Side-chain swaps in an antibody against a Thalassotalea ABM domain protein

The target was an ABM domain-containing protein from Thalassotalea: MIHRVNQFYAADNQAQSLKEFFQELVDYINNSEGCMGCQLLQDEQDDSHFVILEQWQTKEAHQASLNQYPADKMQAAMPLFGKPPEGDYYTLIKE

The starting antibody Fv, with its heavy and light chains each numbered sequentially: VH: QVQLQQSGAELVKPGASVKLSCKASGYTFGTGFMNWVRQRPEQGLEWIGWILPANGNTQYNEKFKGKATLTTDTSSSTAYMQLSRLTSEDSAVYFCARLGWNPGLDYWGQGTLVTVSA VL: DIVMTQSPATLSVTPGDRVSLSCRASQSVSSRLHWYQQKSHESPRLLIKYASELESGIPSRFSGSGSGSDFTLSINSVEPEDVGVYYCQNGYSDSVTFGAGTKLELK

A model of the two together, with the target as the first chain:
Amino acid sequence: MIHRVNQFYAADNQAQSLKEFFQELVDYINNSEGCMGCQLLQDEQDDSHFVILEQWQTKEAHQASLNQYPADKMQAAMPLFGKPPEGDYYTLIKE
Amino acid sequence: QVQLQQSGAELVKPGASVKLSCKASGYTFGTGFMNWVRQRPEQGLEWIGWILPANGNTQYNEKFKGKATLTTDTSSSTAYMQLSRLTSEDSAVYFCARLGWNPGLDYWGQGTLVTVSA
Amino acid sequence: DIVMTQSPATLSVTPGDRVSLSCRASQSVSSRLHWYQQKSHESPRLLIKYASELESGIPSRFSGSGSGSDFTLSINSVEPEDVGVYYCQNGYSDSVTFGAGTKLELK
């Protein structure tokens, strides 16, 4: 099991729209092969800042899900982003 | 096939401005962040900034604020960088480079040589 | 700014050697570290992303390791075509910095 932590920032005045997009994205991620869980978080002090916590069987399962995401949906979402997403892999040390 | 085709070499005088272009093909132009990178003679790489064509958002290296201005024309899938108040220290090769959804600058243009000469 | 320090500045090798290039960040970048190769008169080419993920089309003799502030690019068996300059890049998209490069040359 590997954890993925992604951070995102909405463009000006797009926080609500990006939130709605991410709610749909979470459903896609949860239905992806090898996904073990997915949580969408919004920064309490900055409505434009989101974190998606993901649990995957393998890095390859995460990469496959990312690569299979519909290109037309990604294109439609791009105007909502303020800057490039950032993400990292983590190993679970303690629960 | 992703390709980034940059405009030709520029020879300009100190104090002038120049506008460089980077024409993209092989992907949907709005789905990536177009980065610009400077390489001065016998020196390494310096990041200038990026622009998101989908909404016009930019981020600049503080060193290049006021020097570089990034724009796009989505109808022609072309990114532009204007360099202002050129000095001899601005003589360099300037690259455009794509940051797609996957990390890293995965495709680079061939570079545009800018020579600032009195 | 995050300062990326590469060592050595130049590395002279014989084909077949196993080599390691060092990159150190002035503060932790987690795994957000990318490696590029630039051959003479060419544009840079992405080799490794996220410290250790090999980019598609890059020969398997290349590998990356490290996390936090200390990173290594390794070439298992150097080939003559590997001559060039290797750059590391901190992967934060709003404060991108590159190392000064390591020049790989043949003896």
């Amino acid at each position: 099991m590997i954890h993925r932590v992604n951070q995102f920032y909405a463009a000006d005045n797009q926080a609500q729209s990006l939130k709605e997009f991410f709610q749909e994205l979470v459903d896609y991620i949860n239905n992806s092969e090898g996904c073990m869980g997915c949580q969408l978080l919004q920064d309490e002090q900055d409505d434009s800042h989101f974190v998606i916590l993901e649990q995957w069987q393998t890095k390859e399962a995460h990469q496959a899900s990312l690569n299979q995401y519909p290109a037309d949906k990604m294109q439609a979402a791009m105007p909502l982003f303020g800057k490039p997403p950032e993400g990292d892999y983590y190993t679970l040390i303690k629960e | 096939q992703v390709q980034l085709q940059q405009s030709g070499a520029e020879l300009v005088k100190p104090g002038a401005s120049v506008k460089l272009s980077c024409k993209a093909s092989g992907y949907t132009f709005g789905t990536g962040f177009m980065n610009w990178v400077r390489q001065r003679p016998e020196q390494g790489l310096e990041w200038i900034g990026w622009i998101l064509p989908a909404n016009g958002n930019t981020q600049y290296n503080e060193k290049f604020k006021g020097k570089a201005t990034l724009t796009t024309d989505t109808s022609s899938s072309t990114a532009y960088m204007q360099l202002s108040r050129l000095t001899s220290e601005d003589s360099a090769v300037y690259f455009c480079a794509r940051l797609g959804w996957n990390p890293g600058l995965d495709y680079w243009g061939q570079g545009t040589l800018v020579t600032v000469s009195a | 700014d995050i300062v990326m320090t590469q060592s050595p500045a130049t590395l002279s090798v014989t084909p077949g050697d196993r080599v390691s290039l060092s990159c150190r960040a002035s503060q932790s970048v987690s795994s957000r570290l990318h490696w590029y190769q630039q051959k003479s008169h060419e544009s840079p080419r992405l080799l490794i992303k996220y410290a250790s993920e090999l980019e598609s089309g890059i020969p398997s003799r290349f590998s990356g390791s490290g996390s936090g502030s200390d990173f290594t690019l390794s070439i298992n068996s150097v080939e003559p075509e590997d001559v060039g300059v290797y750059y590391c890049q901190n992967g934060y998209s709003d404060s991108v910095t590159f190392g000064a490069g390591t020049k790989l040359e043949l003896k």

Every structure and effect described here came from computer prediction, not measurement.

Round 1. The starting design, the first template, received G to K at heavy position 32, F to L at heavy 33 and Y to S at light 50. These swaps were predicted to diminish binding greatly and were dropped. Heavy F33 had rested against target M78, K83 and P84, while light Y50 had hydrogen-bonded to the backbone of target G87. The variant could not be placed reliably on the target, so the cause remained unclear.

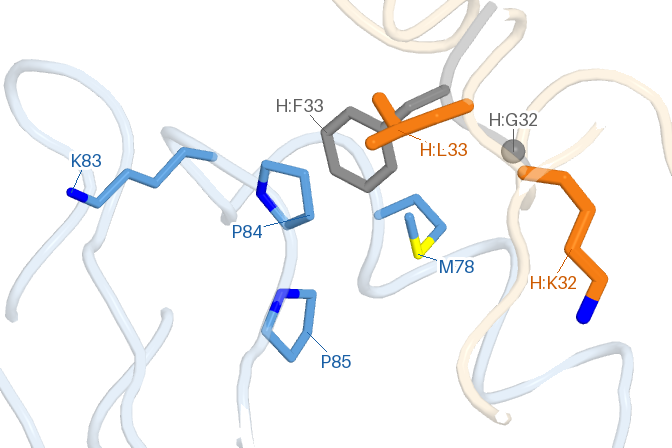
Heavy F33L and G32K beside target M78, K83, P84 and P85, with old side chains gray, new ones orange and target residues blue. Only one of the repeated predictions is pictured each time, with dashes for its possible hydrogen bonds; some don't hold up in repeat predictions, and the text doesn't count them.

Round 2. The heavy chain took G to S at position 32, N to E at 55 and W to N at 101. Predicted binding was sharply diminished, and the template stayed. Heavy E55 lost the asparagine's hydrogen bonds to the backbone of target P79 and F81. Heavy W101 had covered a nonpolar patch of target L66, M74, M78, F81 and P85, whereas N101 reached only L66. Either loss, or the added negative charge, could have contributed.

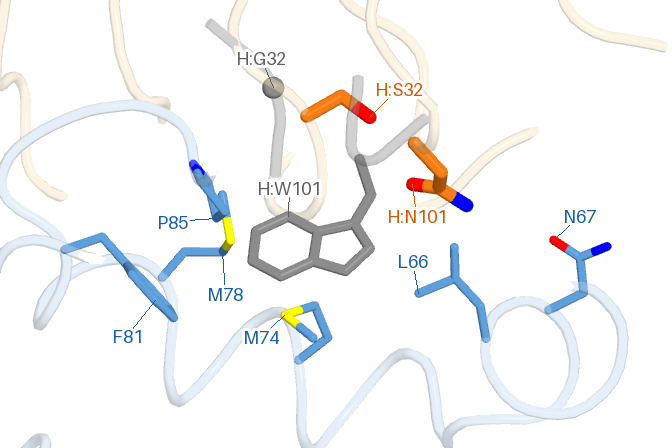
Heavy W101N and G32S near target L66, M74, M78, F81 and P85.

Round 3. Swapping T to I at heavy position 28, F to Y at heavy 33 and D to R at light 94 was predicted to diminish binding severely, so none was kept. Heavy I28 added contact with target A71, and heavy Y33 bonded to the backbone of target K83. However, light R94 replaced a salt bridge to target K83 with neighboring positive charges. Repulsion was a plausible cause, though the tyrosine was not cleared.

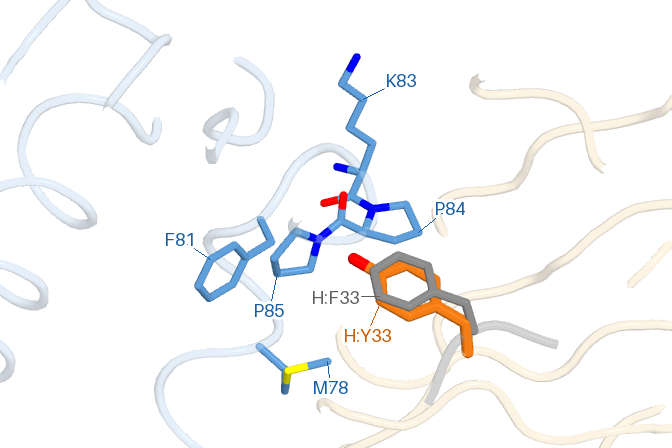
Heavy F33Y among target M78, F81, K83, P84 and P85.

Round 4. The swaps were W to L at heavy position 101, R to K at light 32 and S to H at light 93. Predicted binding barely moved, leaving the template in place. Heavy L101 retained only target M74. Light K32 kept the salt bridge to target E86 but not D88, while light H93 added a bond to the backbone of target P85. Either gains offset losses, or the tryptophan's broad contact mattered little.

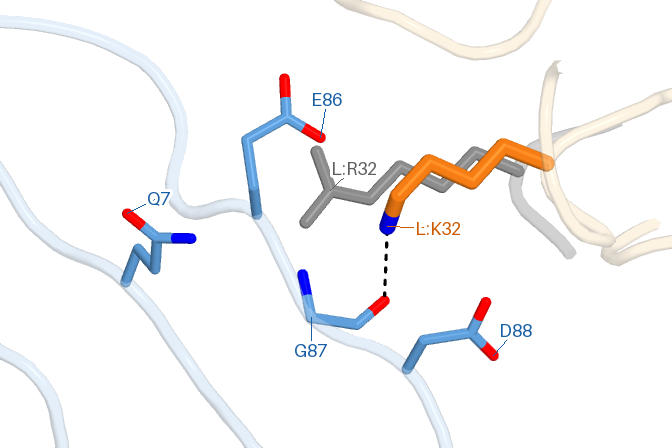
Light R32K beside target E86, G87 and D88.

Round 5. In the heavy chain, G to A at position 32, W to L at 101 and N to D at 102 left predicted binding about level and were not adopted. Heavy L101 again lay against target M74 alone, and the other two positions had little target contact before or after. With no evident compensation, the large ring appeared dispensable.

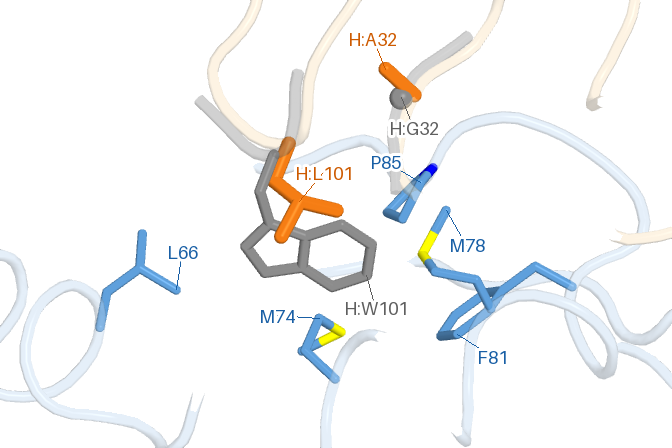
Heavy W101L and G32A with target L66, M74, M78, F81 and P85.

Round 6. L to M at heavy position 52 accompanied Y to L at light 92 and S to T at light 93. The combination was predicted to diminish binding and was discarded. Heavy M52 settled against target M78, light L92 remained peripheral, and light T93 preserved the serine's bonds to target E86. Heavy T28, A54 and N55 lost packing along the target helix bearing Q75, M78 and P79, suggesting that the methionine might have displaced its neighbors.

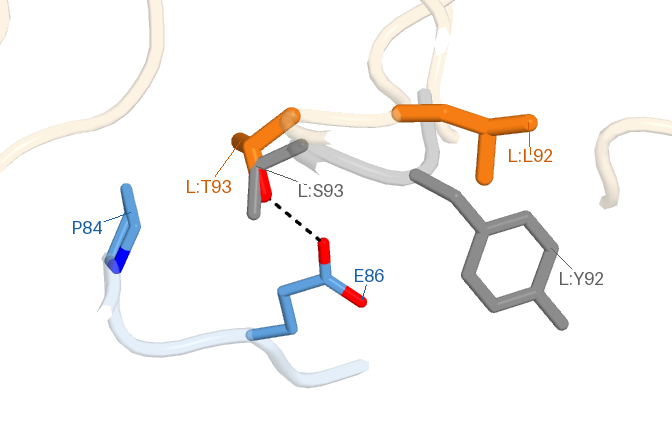
Light S93T and Y92L next to target P84 and E86.

Round 7. The heavy chain received N to A at position 57, W to Q at 101 and N to T at 102. Binding was predicted to hold steady, and the template stood. Heavy A57 gave up a bond to the backbone of target G82, and heavy Q101 only grazed target M74 and M78. Neither original contact seemed essential, so lost tryptophan packing alone was an unlikely explanation for round 2.

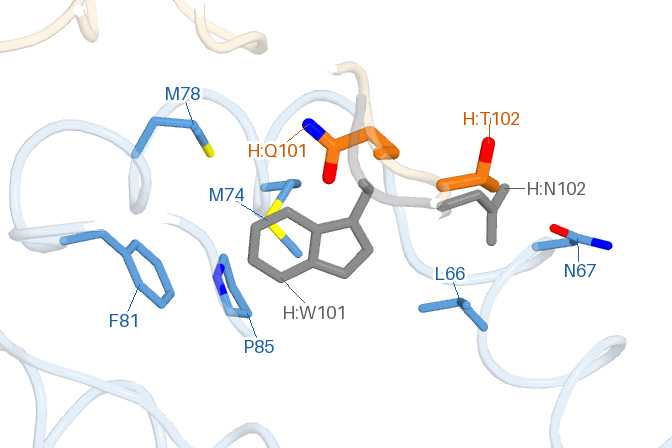
Heavy W101Q and N102T near target L66, N67, M74 and M78.

Round 8. T to I at heavy position 28, G to T at heavy 30 and S to N at light 30 were together predicted to boost binding, and all entered the template. Heavy I28 leaned on target Q75 as threonine had, heavy T30 merely brushed that helix, and light N30 made no lasting contact. Elsewhere, heavy L52 gained packing on target F81 while light Y50 lost it on target G87. These small shifts did not clearly explain the gain.

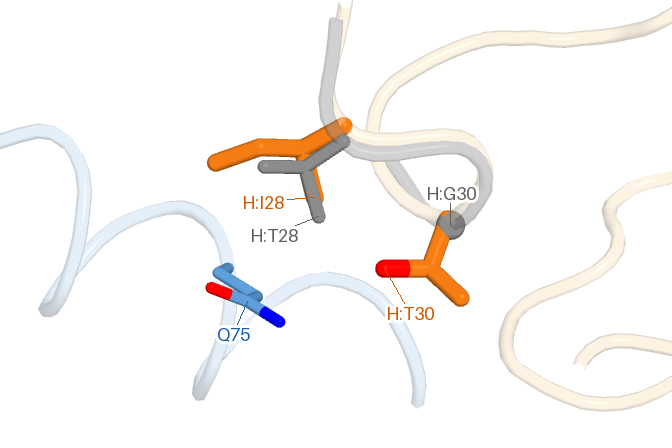
Heavy T28I and G30T beside target Q75.

Round 9. This round combined T to R at heavy position 31, F to M at heavy 33 and Y to L at light 50. It was predicted to diminish binding greatly and was set aside. Both heavy positions lost target M78, and heavy M33 also lost target K83, keeping only P84. Light L50 had no hydroxyl to bond with target G87. A flexible methionine may have been a poor substitute for the flat ring, though its effect was not isolated.

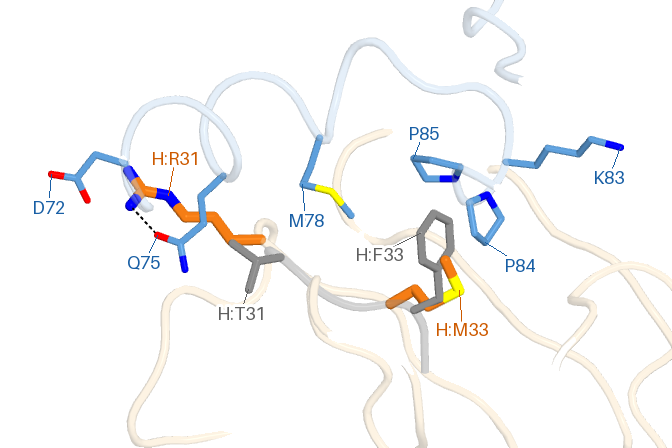
Heavy T31R and F33M with target Q75, M78, K83 and P84.

Round 10. The light chain took Y to L at position 50, S to D at 52 and E to I at 53. A predicted boost in binding made this the template. Light D52 formed a salt bridge with target K59, where serine had found no steady partner. Light I53 nestled against target Q63 and Y89, whereas glutamate had only skimmed Y89, and heavy N102 gained a bond to target Q63. These additions apparently outweighed losing both the tyrosine's bond to target G87 and the bridge between light D94 and target K83.

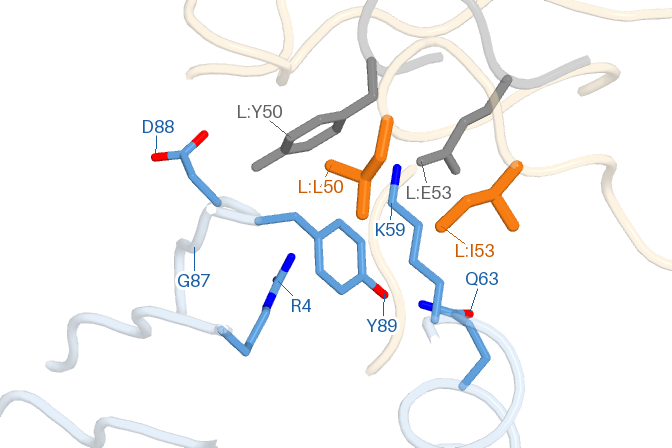
Light Y50L and E53I among target R4, K59, Q63, G87 and Y89.

Round 11. With F to L at heavy position 33, R to E at light 32 and D to Y at light 94, predicted binding was strongly diminished, and the template was retained. Light R32 had formed salt bridges with target E86 and D88, so glutamate probably turned attraction into repulsion. Heavy L33 kept target P84 but lost M78, K83 and P85. New packing by light Y94 on target Y9, K83, P84 and E86 evidently fell short of compensating.

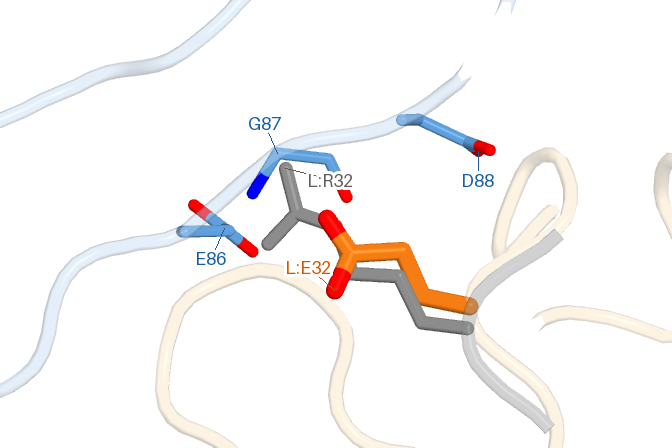
Light R32E next to target E86, G87 and D88.

Round 12. The swaps were W to K at heavy position 50, Y to H at light 92 and D to L at light 94. They were predicted to diminish binding steeply and went no further. Heavy W50 had lain against target K83 and P84, but K50 held only P84, and heavy F33 lost target M78. Light L94 picked up target K83, while light H92 stayed marginal. Replacing an aromatic surface with a positive charge near a target lysine seemed the likeliest cause.

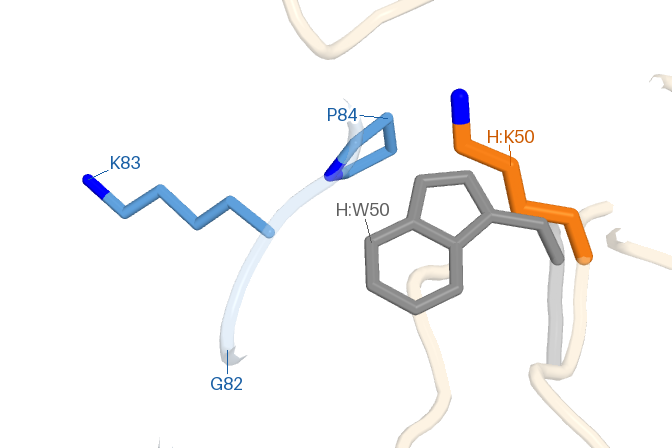
Heavy W50K beside target G82, K83 and P84.

Round 13. G to H at heavy position 32, L to N at heavy 52 and L to Y at light 50 were predicted to boost binding and were carried forward. Where leucine had packed against target F81, heavy N52 hydrogen-bonded to the backbone of target M78 and F81. The restored light Y50 bonded to target R4 and the G87 backbone and rested on Y89. Heavy H32 scarcely met the target, so the added polar contacts offered the more direct explanation.

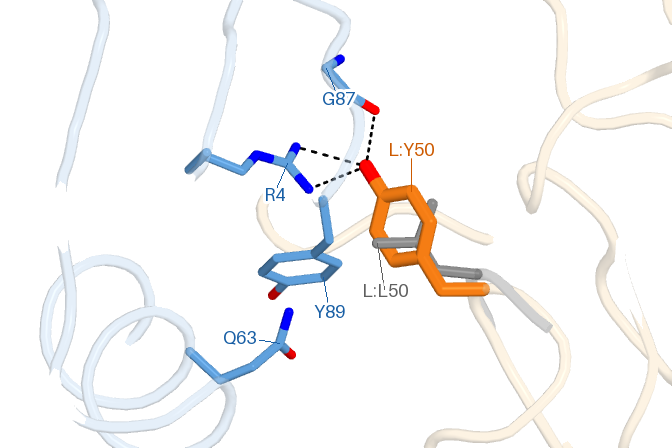
Light L50Y among target R4, Q63, G87 and Y89.

Round 14. The template received N to L at heavy position 52, N to D at heavy 102 and I to E at light 53. Predicted binding was diminished, and the swaps were dropped. Heavy L52 exchanged backbone bonds for packing, and light E53 bonded to target Q63 but left Y89. Heavy D102 lost the asparagine's bonds to target Q63 and N67. That swap had been tolerated in round 5, when heavy N102 was hardly engaged, so any cost probably depended on its surroundings.

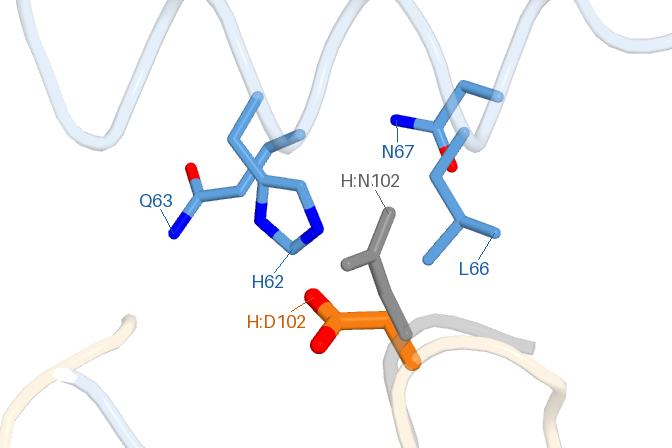
Heavy N102D near target H62, Q63, L66 and N67.

Round 15. In the heavy chain, I to T at position 28, W to L at 50 and L to V at 99 were predicted to diminish binding, so the template stayed. Each smaller side chain surrendered a contact: heavy T28 with target A71, heavy L50 with target K83, and heavy V99 with target P84. Although other residues gained some packing, the result suggested that reach mattered at one or more of these sites.

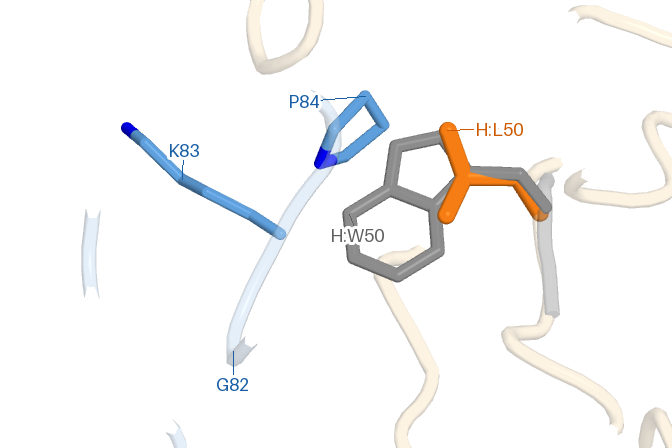
Heavy W50L with target G82, K83 and P84.

Round 16. N to M at heavy position 55 came with Y to F at light 50 and G to D at light 91. Predicted binding was essentially unchanged, and none was adopted. Heavy M55 still touched target P79 but made no backbone bonds. Light F50 lost the hydroxyl's bonds while lying against target D88 and Y89, and light D91 found no steady partner. New bonds from heavy N102 to target R4 and Y89 may have made up the difference.

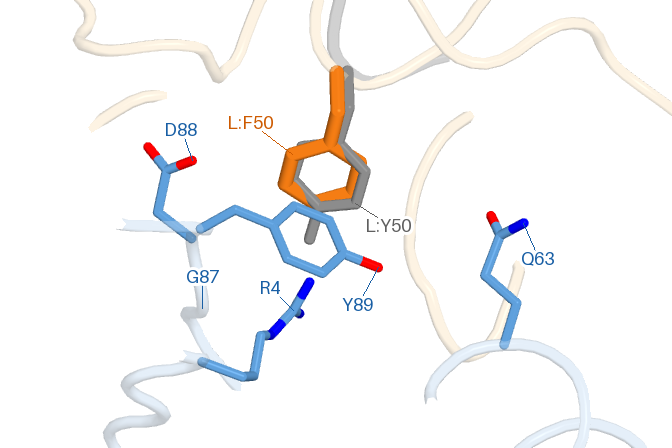
Light Y50F beside target R4, G87, D88 and Y89.

Round 17. Swapping T to G at heavy position 30, T to I at heavy 31 and S to T at light 93 had little predicted effect on binding, and the template stood. Heavy G30 gave up only a glancing contact with target Q75, heavy I31 added target A71, and light T93 kept the bonds to target E86. This tolerance hinted that the other swaps in round 6 had caused that decline.

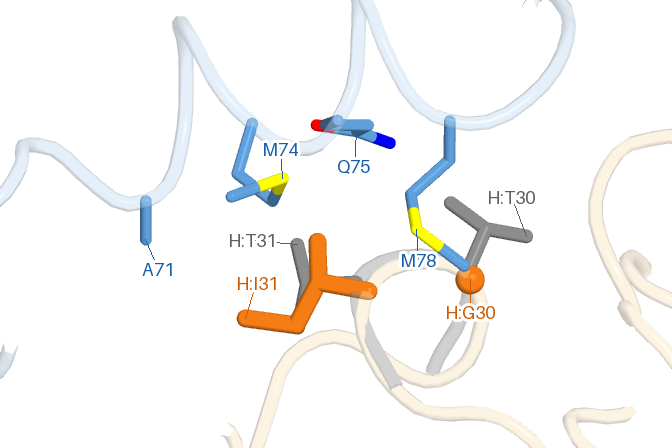
Heavy T31I and T30G near target A71, M74, Q75 and M78.

The best design was the template from round 13. It differed from the start by heavy I28, T30, H32 and N52 and light N30, D52 and I53, which together were predicted to boost binding greatly.

Its sequence was: VH: QVQLQQSGAELVKPGASVKLSCKASGYIFTTHFMNWVRQRPEQGLEWIGWINPANGNTQYNEKFKGKATLTTDTSSSTAYMQLSRLTSEDSAVYFCARLGWNPGLDYWGQGTLVTVSA VL: DIVMTQSPATLSVTPGDRVSLSCRASQSVNSRLHWYQQKSHESPRLLIKYADILESGIPSRFSGSGSGSDFTLSINSVEPEDVGVYYCQNGYSDSVTFGAGTKLELK

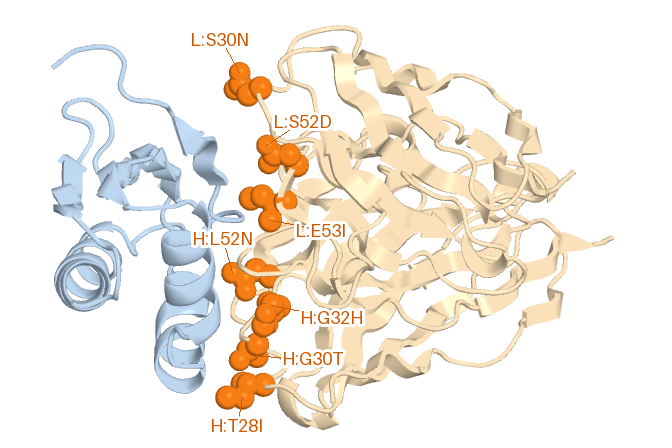
The whole final complex, with the target pale blue, the binder pale orange and side chains that differ from the start shown as orange spheres.

Because swaps always came in groups, the target's preferences at single positions remained inferences. The predictions favored aromatic rings, heavy F33 and W50, against the target loop at K83 and P84, flanked by nonpolar heavy L99. They also favored a nonpolar side chain at heavy 28 against target A71 and Q75, and small amides at heavy 52, for the backbone of target M78 and F81, and at heavy 102, for target Q63 and N67.

On the light chain, the predictions favored a positive residue at 32 facing target E86 and D88, an acid at 52 facing target K59, and a hydrogen-bonding side chain at 93 for target E86. A ring at light 50 and a branched nonpolar residue at light 53 suited target Y89. Heavy 101, despite its broad initial contact, accepted leucine or glutamine. The changes to avoid were replacing the rings at heavy 33 and 50, placing a positive charge beside target K83, and directing an acid at target E86 and D88.